How does a protein grip a small surface where charged, polar and greasy groups sit side by side? Every polar group it buries gives up water and needs a new partner, and every nonpolar one needs a close fit. Our target is a LacI family DNA-binding transcriptional regulator from an unclassified Microbacterium, possibly just one domain of it, and our binder is an antibody Fv. All the structures and binding outcomes here are computed, and none has been measured.

Here is the target: MSGERAPTIEDVATAAHVSRSTVSRVINHDPRVSFAVWEAVTRAIQELAYIPDPSAQALARRRGAAPGAEPDAGPV

And here is the starting antibody: VH: DVQLQESGPGLVKPSQSLSLTCTVTGYSITSEGGKNWIRQFPGNKLEWMGYIYWDGSTAYNPSLKSRISITRDTSKNQFFLQLNSVTTEDTATYYCAISTVITDYWGQGTLVTVSA VL: DIVLTQSPTIMSVSPGEKVTLTCSASSSSLSHFLYWYQQKPGSSPKVWIYSTSNLASGVPARFSGSGSGTSYSLTISSMEAEDAASYFCLQTQSTPWTFGGGTKLELK

Modelled complex:
């Protein structure tokens, strides 16, 4: 099982003893995350060789989500 | 296997707009990690131009102010740079990159020359 | 903006010598928001050290990173020919993210 499937963000969260949302904050460089949490999460990411790469199926589901998809990114 | 590839014109005239596309394979641009544009000037100085986040929100280098726009097309897994009113000082190698906490994925870069 | 200063611009070292490259921040403690990139001619930059002191995947153990406050270092315990490259520091504590000017490390 381990090493035969791609690690998930949940696997990182479990290994680091934090929530999934905390892992996401670390990945996105959120400065509010404590150093201890940052270190635990980055160690777990490295040890698991985690790549934050949701499948094409997850991308397809997100594209089909309700209106109110991604905001206009242009300056206005 | 994550790959990023920049594409767009290599020559742009002053006062025109520079438009580049980053095509991403092996990584969803709706995933965590910043989707960045970075340029490297002659003389090797690197400048972060801005990013677009997984949720579509953006941040830009104030040095580029109202000249820059970063957008994306999630159905094509692409993100884009537009830089308006270019001058010869915008001549650089332009990189797209996806930044995470322990690793980055960079394109090979594309040279854009701004010349009359 | 946080200005990162790397000096000198070029450093020449002999094989086997210890190398220390420095990166100084203008006004802010960067903590774990300091990265080092290696770039060889014709290639894009690669993350070499993340979060001040952690080696990116595949980076040889002769590299190390350290620092706190406004002062950060990349160290090579014993210079090898393949280490000749330009090294840039980057801060991600606040936008705009800013790079240092780089140090070109050459083999004597």
């Amino acid at each position: 099982m381990s090493g035969e499937r791609a690690p998930t963000i949940e696997d990182v969260a479990t290994a680091a003893h934090v929530s999934r949302s905390t892992v996401s904050r670390v990945i996105n460089h959120d400065p509010r995350v404590s150093f201890a949490v940052w270190e635990a999460v980055t160690r777990a990411i490295q040890e698991l060789a985690y790549i934050p790469d949701p499948s094409a199926q997850a991308l397809a589901r997100r594209r089909g989500a309700a209106p109110g998809a991604e905001p206009d990114a242009g300056p206005v | 296997d994550v790959q990023l590839q920049e594409s767009g014109p290599g020559l742009v005239k002053p006062s025109q707009s520079l438009s580049l596309t980053c095509t991403v394979t092996g990584y969803s641009i709706t995933s965590e990690g910043g989707k960045n544009w970075i340029r490297q000037f002659p003389g090797n100085k690197l400048e972060w131009m801005g990013y677009i986040y997984w949720d579509g929100s953006t941040a830009y280098n104030p040095s580029l102010k109202s000249r820059i726009s970063i957008t994306r097309d999630t159905s094509k897994n692409q993100f884009f740079l537009q830089l308006n009113s270019v001058t010869t000082e915008d001549t650089a190698t332009y990189y797209c990159a996806i930044s995470t906490v322990i690793t980055d994925y960079w394109g090979q870069g594309t040279l854009v020359t701004v010349s009359a | 903006d946080i200005v990162l200063t790397q000096s000198p611009t070029i450093m020449s070292v002999s094989p086997g010598e210890k190398v220390t490259l420095t990166c100084s921040a203008s006004s802010s403690s960067l903590s774990h928001f300091l990265y080092w990139y290696q770039q060889k001619p014709g290639s894009s930059p690669k993350v070499w050290i993340y979060s001040t002191s952690n080696l990116a995947s595949g980076v040889p153990a002769r590299f190390s990173g350290s620092g706190s406050g406004t002062s950060y270092s990349l160290t090579i315990s014993s210079m090898e020919a393949e280490d000749a490259a330009s090294y840039f520091c980057l801060q991600t504590q606040s936008t705009p993210w800013t790079f240092g000017g780089g140090t070109k490390l050459e083999l004597k």

HC and LC mark the antibody's heavy and light chains, each numbered sequentially, and residues without either label belong to the target. Each candidate is one mutation away from the parent, the best design so far.

## LC Asn54Arg

We begin in CDR-L2 with LC Asn54Arg. The starting antibody has no reliable pose, so we cannot say what the asparagine touches. My guess from the model is that the mutation strengthens binding, and it gives us a new parent. The arginine forms a salt bridge with Glu39, which plausibly helps settle the complex despite the like charge of Arg43 nearby.

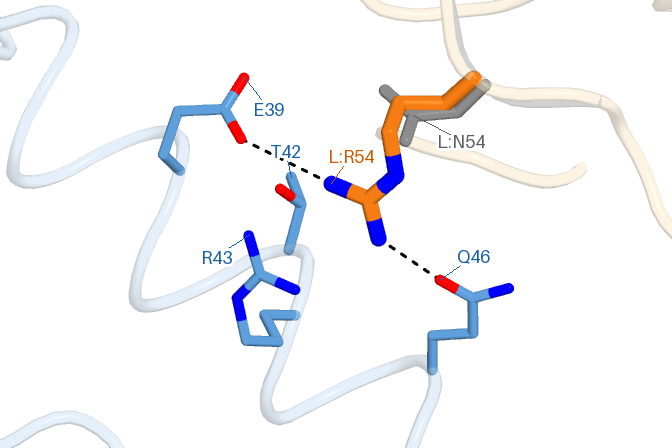
LC Asn54Arg near Glu39, Thr42, Arg43 and Gln46, with the old binder overlaid on the new pose, the old side chain gray, the new one orange and target residues blue. Only one of the repeated predictions is pictured each time, with dashes for its possible hydrogen bonds; only those that persist from model to model count as bonds in the text.

## LC His32Val

LC His32, in CDR-L1, rests against Phe35 and Trp38, and we make it valine. Against the target, this form is predicted to perform far worse than the parent, which we keep. No convincing pose emerges. A short, branched side chain probably cannot replace a flat ring against these aromatics.

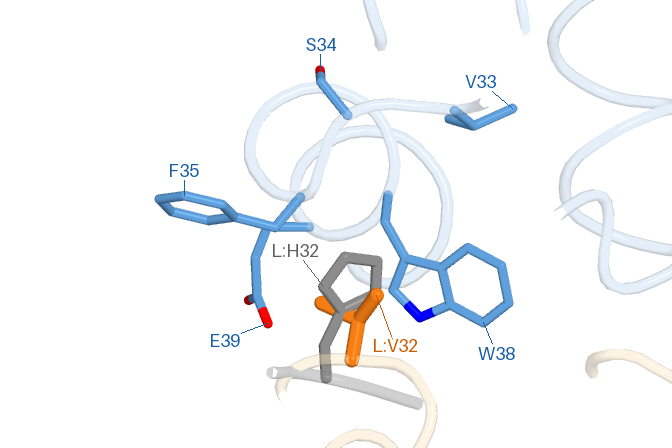
LC His32Val overlaid on the parent's pose, near Phe35 and Trp38.

## LC Trp97Thr

In CDR-L3, LC Trp97 lies against His29. Following LC Trp97Thr, the antibody is expected to bind much more weakly, so tryptophan stays. The model cannot place the complex with confidence, perhaps because threonine offers His29 so little of the indole's broad surface.

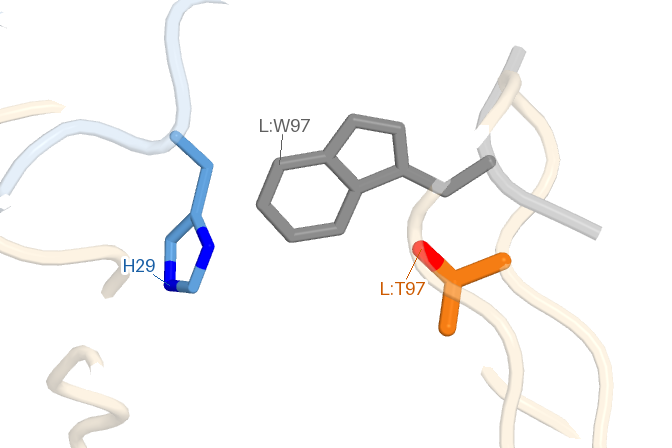
LC Trp97Thr beside His29.

## HC Tyr53Gly

HC Tyr53, in CDR-H2, leans on Asn28 and hydrogen-bonds to its backbone. The computed interaction of the HC Tyr53Gly variant loses a great deal of strength against the parent, and we discard it. Its pose is uncertain. Glycine removes both ring and hydroxyl, so either loss could be responsible.

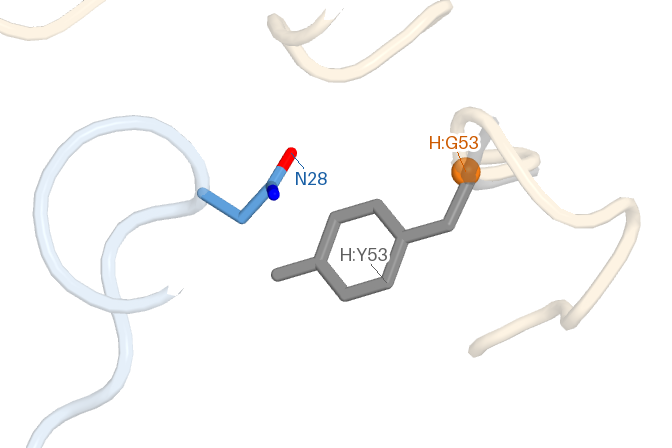
HC Tyr53Gly overlaid on the parent's pose, beside Asn28.

## HC Glu32His

HC Glu32, in CDR-H1, hydrogen-bonds to Ser24 and Asn28 and nestles against Ser24, Ile27 and Pro52. My prediction is that HC Glu32His weakens binding sharply, so the parent stands. We get no dependable pose, and I suspect a rigid ring fits this spot poorly.

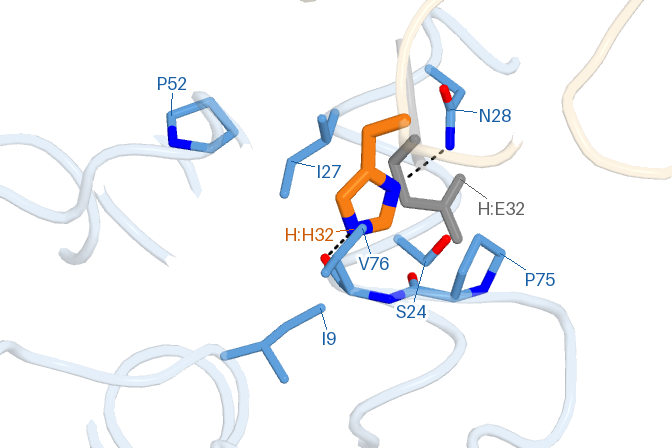
HC Glu32His among Ser24, Ile27, Asn28 and Pro52.

## LC Arg54Lys

Now we return to LC Arg54, paired with Glu39 and close to Arg43, and try lysine. This form is modelled as performing far worse than the parent, and arginine remains. The complex no longer settles into a clear arrangement. Positive charge alone seems insufficient, and arginine's reach or flat guanidinium group may matter.

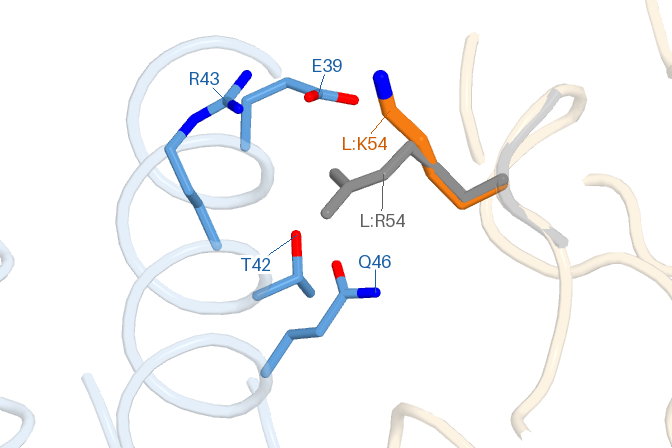
LC Arg54Lys overlaid on the parent's pose, near Glu39 and Arg43.

## LC Phe33Arg

LC Phe33, in CDR-L1, touches Pro31 and Trp38. Following LC Phe33Arg, the antibody is predicted to bind more strongly, and this becomes the parent. Arginine still lies against Trp38 and adds hydrogen bonds to the backbone of Asp30 and Val33, probably by donating to carbonyls that phenylalanine cannot satisfy.

Elsewhere, HC Asp1 meets Leu59, HC Val2 meets Ala56, and LC Thr92 replaces LC Tyr35 in hydrogen-bonding to His29. LC His32 lets go of Trp38.

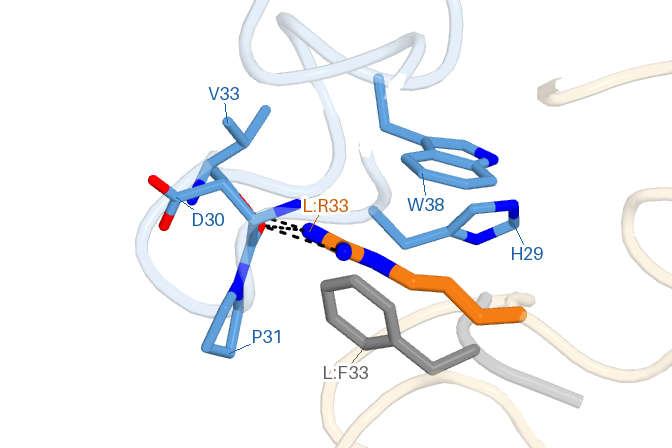
LC Phe33Arg among Asp30, Pro31, Val33 and Trp38.

## LC Arg33Glu

What if we reverse that charge? LC Arg33Glu replaces the side chain that holds the backbone of Asp30 and Val33 and touches Trp38. The predicted interaction is far weaker than the parent's, so we keep arginine. Glutamate retains Trp38 and hydrogen-bonds to His29, but the pose shifts and LC Gln93 loses its bond to the Pro31 backbone. The likely trouble is that a carboxylate cannot donate to carbonyls.

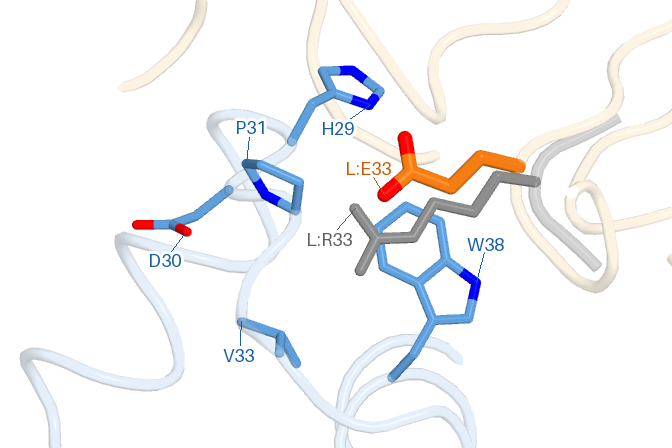
LC Arg33Glu near His29, Asp30, Val33 and Trp38.

## HC Ser31Gly

HC Ser31, in CDR-H1, touches Asp53 and hydrogen-bonds to it. I expect HC Ser31Gly to weaken binding greatly, and it goes no further. Glycine finds no lasting partner, the pose moves, and HC Val2 and HC Tyr27 both leave Ala56. The serine hydroxyl may hold this loop in register.

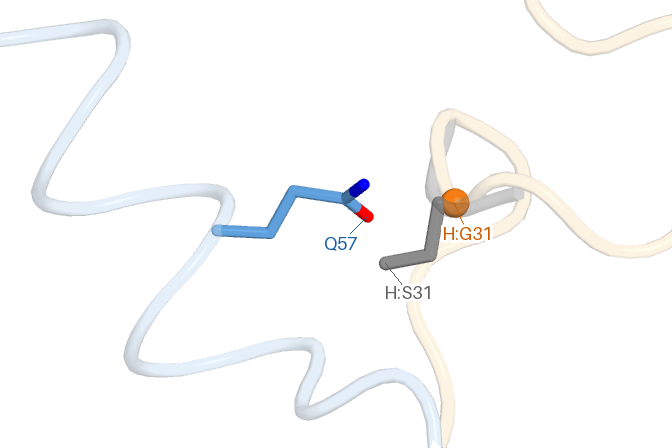
HC Ser31Gly and the target's Gln57, with the parent overlaid on the new pose.

## HC Gly33Arg

HC Gly33 hydrogen-bonds to Asn28 through its own backbone, and here it becomes arginine. Against the target, this form is computed to do far worse than the parent, so glycine stays. No trustworthy pose is found. Such a close backbone approach probably leaves little room for a long side chain.

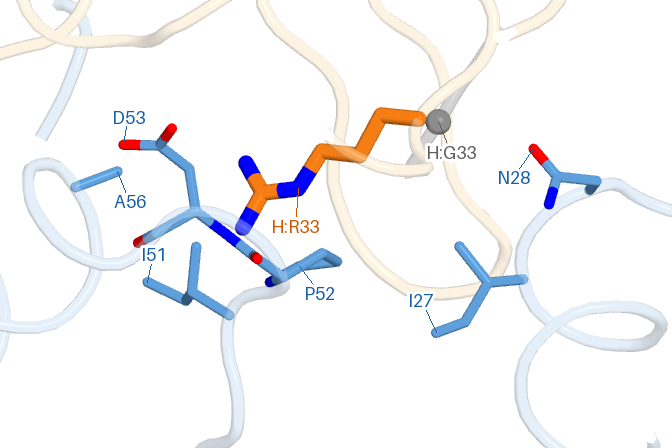
HC Gly33Arg overlaid on the parent's pose, near Ile27, Asn28 and Pro52.

## HC Glu32Asn

We revisit HC Glu32, with its bonds to Ser24 and Asn28 and its contacts with Ile27 and Pro52. Following HC Glu32Asn, predicted binding is stronger, and we adopt the mutation. Asparagine keeps the hydrogen bonds and Ile27 but gives up Pro52, while HC Asp1 leaves Leu59 and HC Val101 leaves Thr42.

Contacts alone don't explain the gain. A compact, neutral amide may be cheaper to bury than a carboxylate, and easier to fit than histidine.

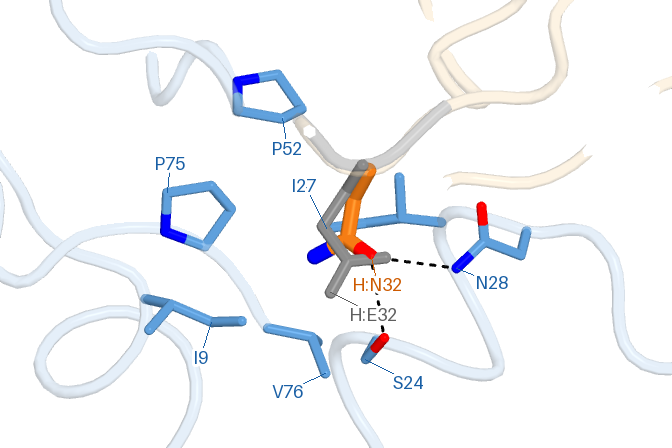
HC Glu32Asn among Ser24, Ile27, Asn28 and Pro52.

## HC Tyr27Asn

HC Tyr27, also in CDR-H1, covers Asp53 and Ala56. The modelled interaction of the HC Tyr27Asn variant falls far below the parent's, and tyrosine is retained. With no secure pose to inspect, I can only infer that asparagine is too small to cover that patch.

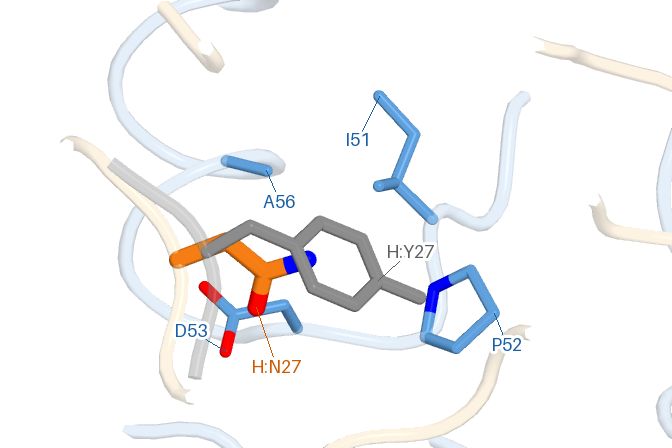
HC Tyr27Asn overlaid on the parent's pose, near Asp53 and Ala56.

## LC Ser51Thr

LC Ser51, in CDR-L2, hydrogen-bonds to Trp38. My guess from the computation is that LC Ser51Thr weakens binding severely, so we stay with the parent. The placement becomes unreliable even though the hydroxyl survives. Perhaps the extra methyl crowds the site or turns that hydroxyl away.

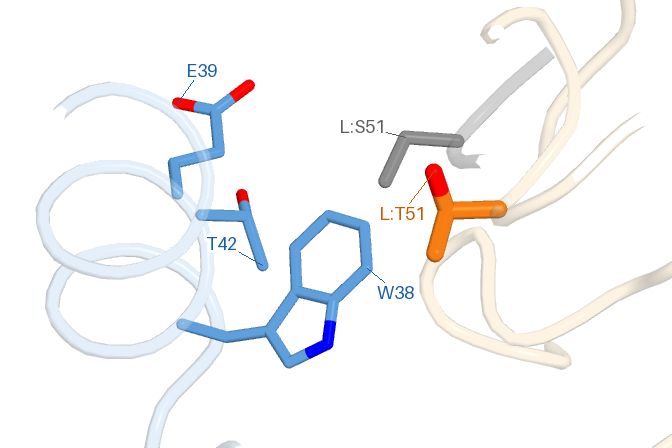
LC Ser51Thr near Trp38, Glu39 and Thr42.

## HC Gly34Pro

HC Gly34 only grazes Asn28, and we substitute proline. This form is predicted to perform better than the parent and takes its place. The proline ring sits against Asn28 and His29, and HC Asn32 now packs against Asn28 too. Proline probably fills a small gap, and may also stiffen the loop.

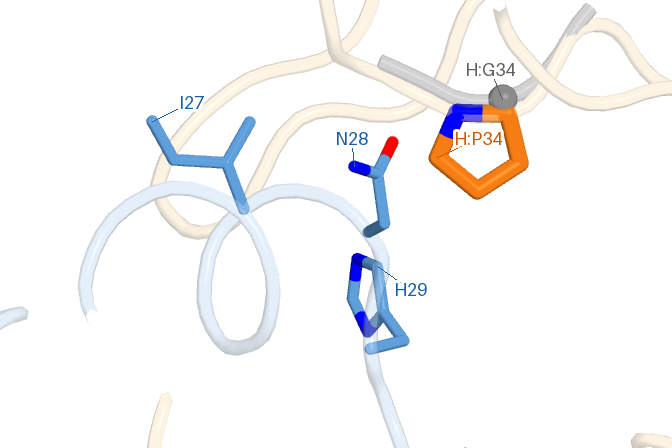
HC Gly34Pro beside Ile27, Asn28 and His29.

## LC Ser31Phe

LC Ser31, in CDR-L1, hardly reaches Phe35. Following LC Ser31Phe, the antibody is expected to bind about as strongly as before, and we keep serine. The new ring does meet Phe35, but an extra contact here apparently adds little.

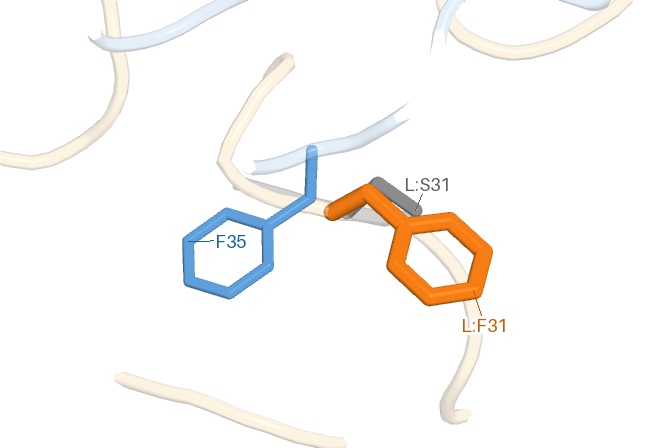
LC Ser31Phe beside Phe35.

## HC Pro34His

HC Pro34 sits against Asn28 and His29, and we try histidine. The computed interaction loses much of the parent's strength, so proline stays. Histidine touches both residues and even hydrogen-bonds to the Asn28 backbone. However, HC Tyr53 loses its bond to that backbone, and HC Asn32 stops packing against Ser24 and Asn28. The larger ring seems to disturb its neighbors.

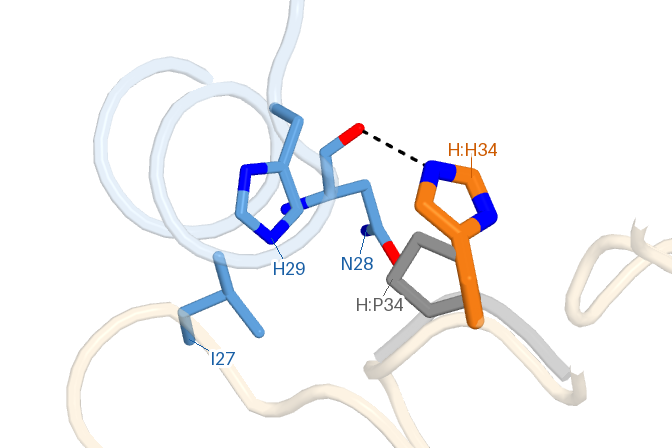
HC Pro34His beside Ile27, Asn28 and His29.

## HC Ile102Glu

HC Ile102, in CDR-H3, rests on Ile45 and Gln46. I predict that HC Ile102Glu weakens binding drastically, and the parent holds. The model offers no firm pose, likely because a charge is costly to bury against nonpolar Ile45.

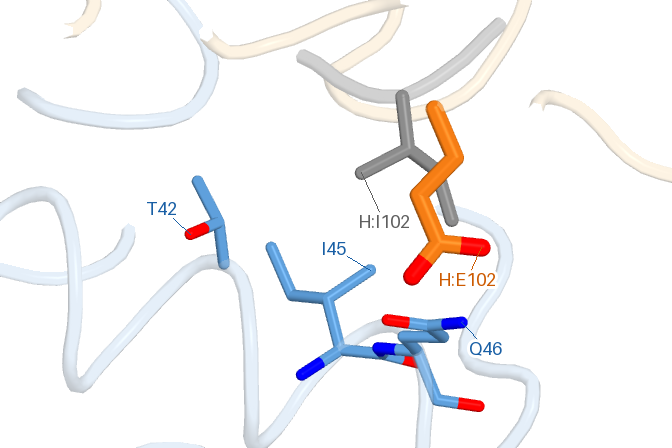
HC Ile102Glu overlaid on the parent's pose, near Thr42, Ile45 and Gln46.

## What this target wants

Our best design carries LC Asn54Arg, LC Phe33Arg, HC Glu32Asn and HC Gly34Pro. It has a confidently modelled interface and is predicted to bind far better than the starting antibody.

Here is its sequence: VH: DVQLQESGPGLVKPSQSLSLTCTVTGYSITSNGPKNWIRQFPGNKLEWMGYIYWDGSTAYNPSLKSRISITRDTSKNQFFLQLNSVTTEDTATYYCAISTVITDYWGQGTLVTVSA VL: DIVLTQSPTIMSVSPGEKVTLTCSASSSSLSHRLYWYQQKPGSSPKVWIYSTSRLASGVPARFSGSGSGTSYSLTISSMEAEDAASYFCLQTQSTPWTFGGGTKLELK

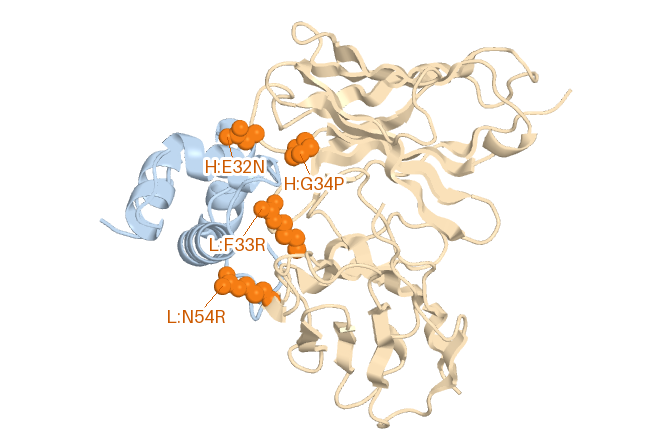
The final complex, with the target pale blue, the antibody pale orange and the side chains that differ from the start as orange spheres.

The predictions favor a close fit around Asn28 and His29: a small amide at HC 32, glycine at HC 33 and proline at HC 34, flanked by the rings of HC Tyr53 and LC Trp97. They also favor HC Tyr27 and HC Ser31 at Asp53, and nonpolar HC Ile102 against Ile45.

On the aromatic side, they favor the ring of LC His32 against Phe35 and the small hydroxyl of LC Ser51 at Trp38. LC 33 calls for a long donor, and the final arginine reaches the backbone of His29, Asp30 and Val33. Arginine is preferred at LC 54 too, although it ends up against Arg43 without its Glu39 salt bridge, so its role is uncertain.

What the predictions warn against is shrinking the contact rings, adding bulk in tight places, and putting a carboxylate against backbone carbonyls or nonpolar surface. Even swaps as conservative as serine to threonine or arginine to lysine can be costly here.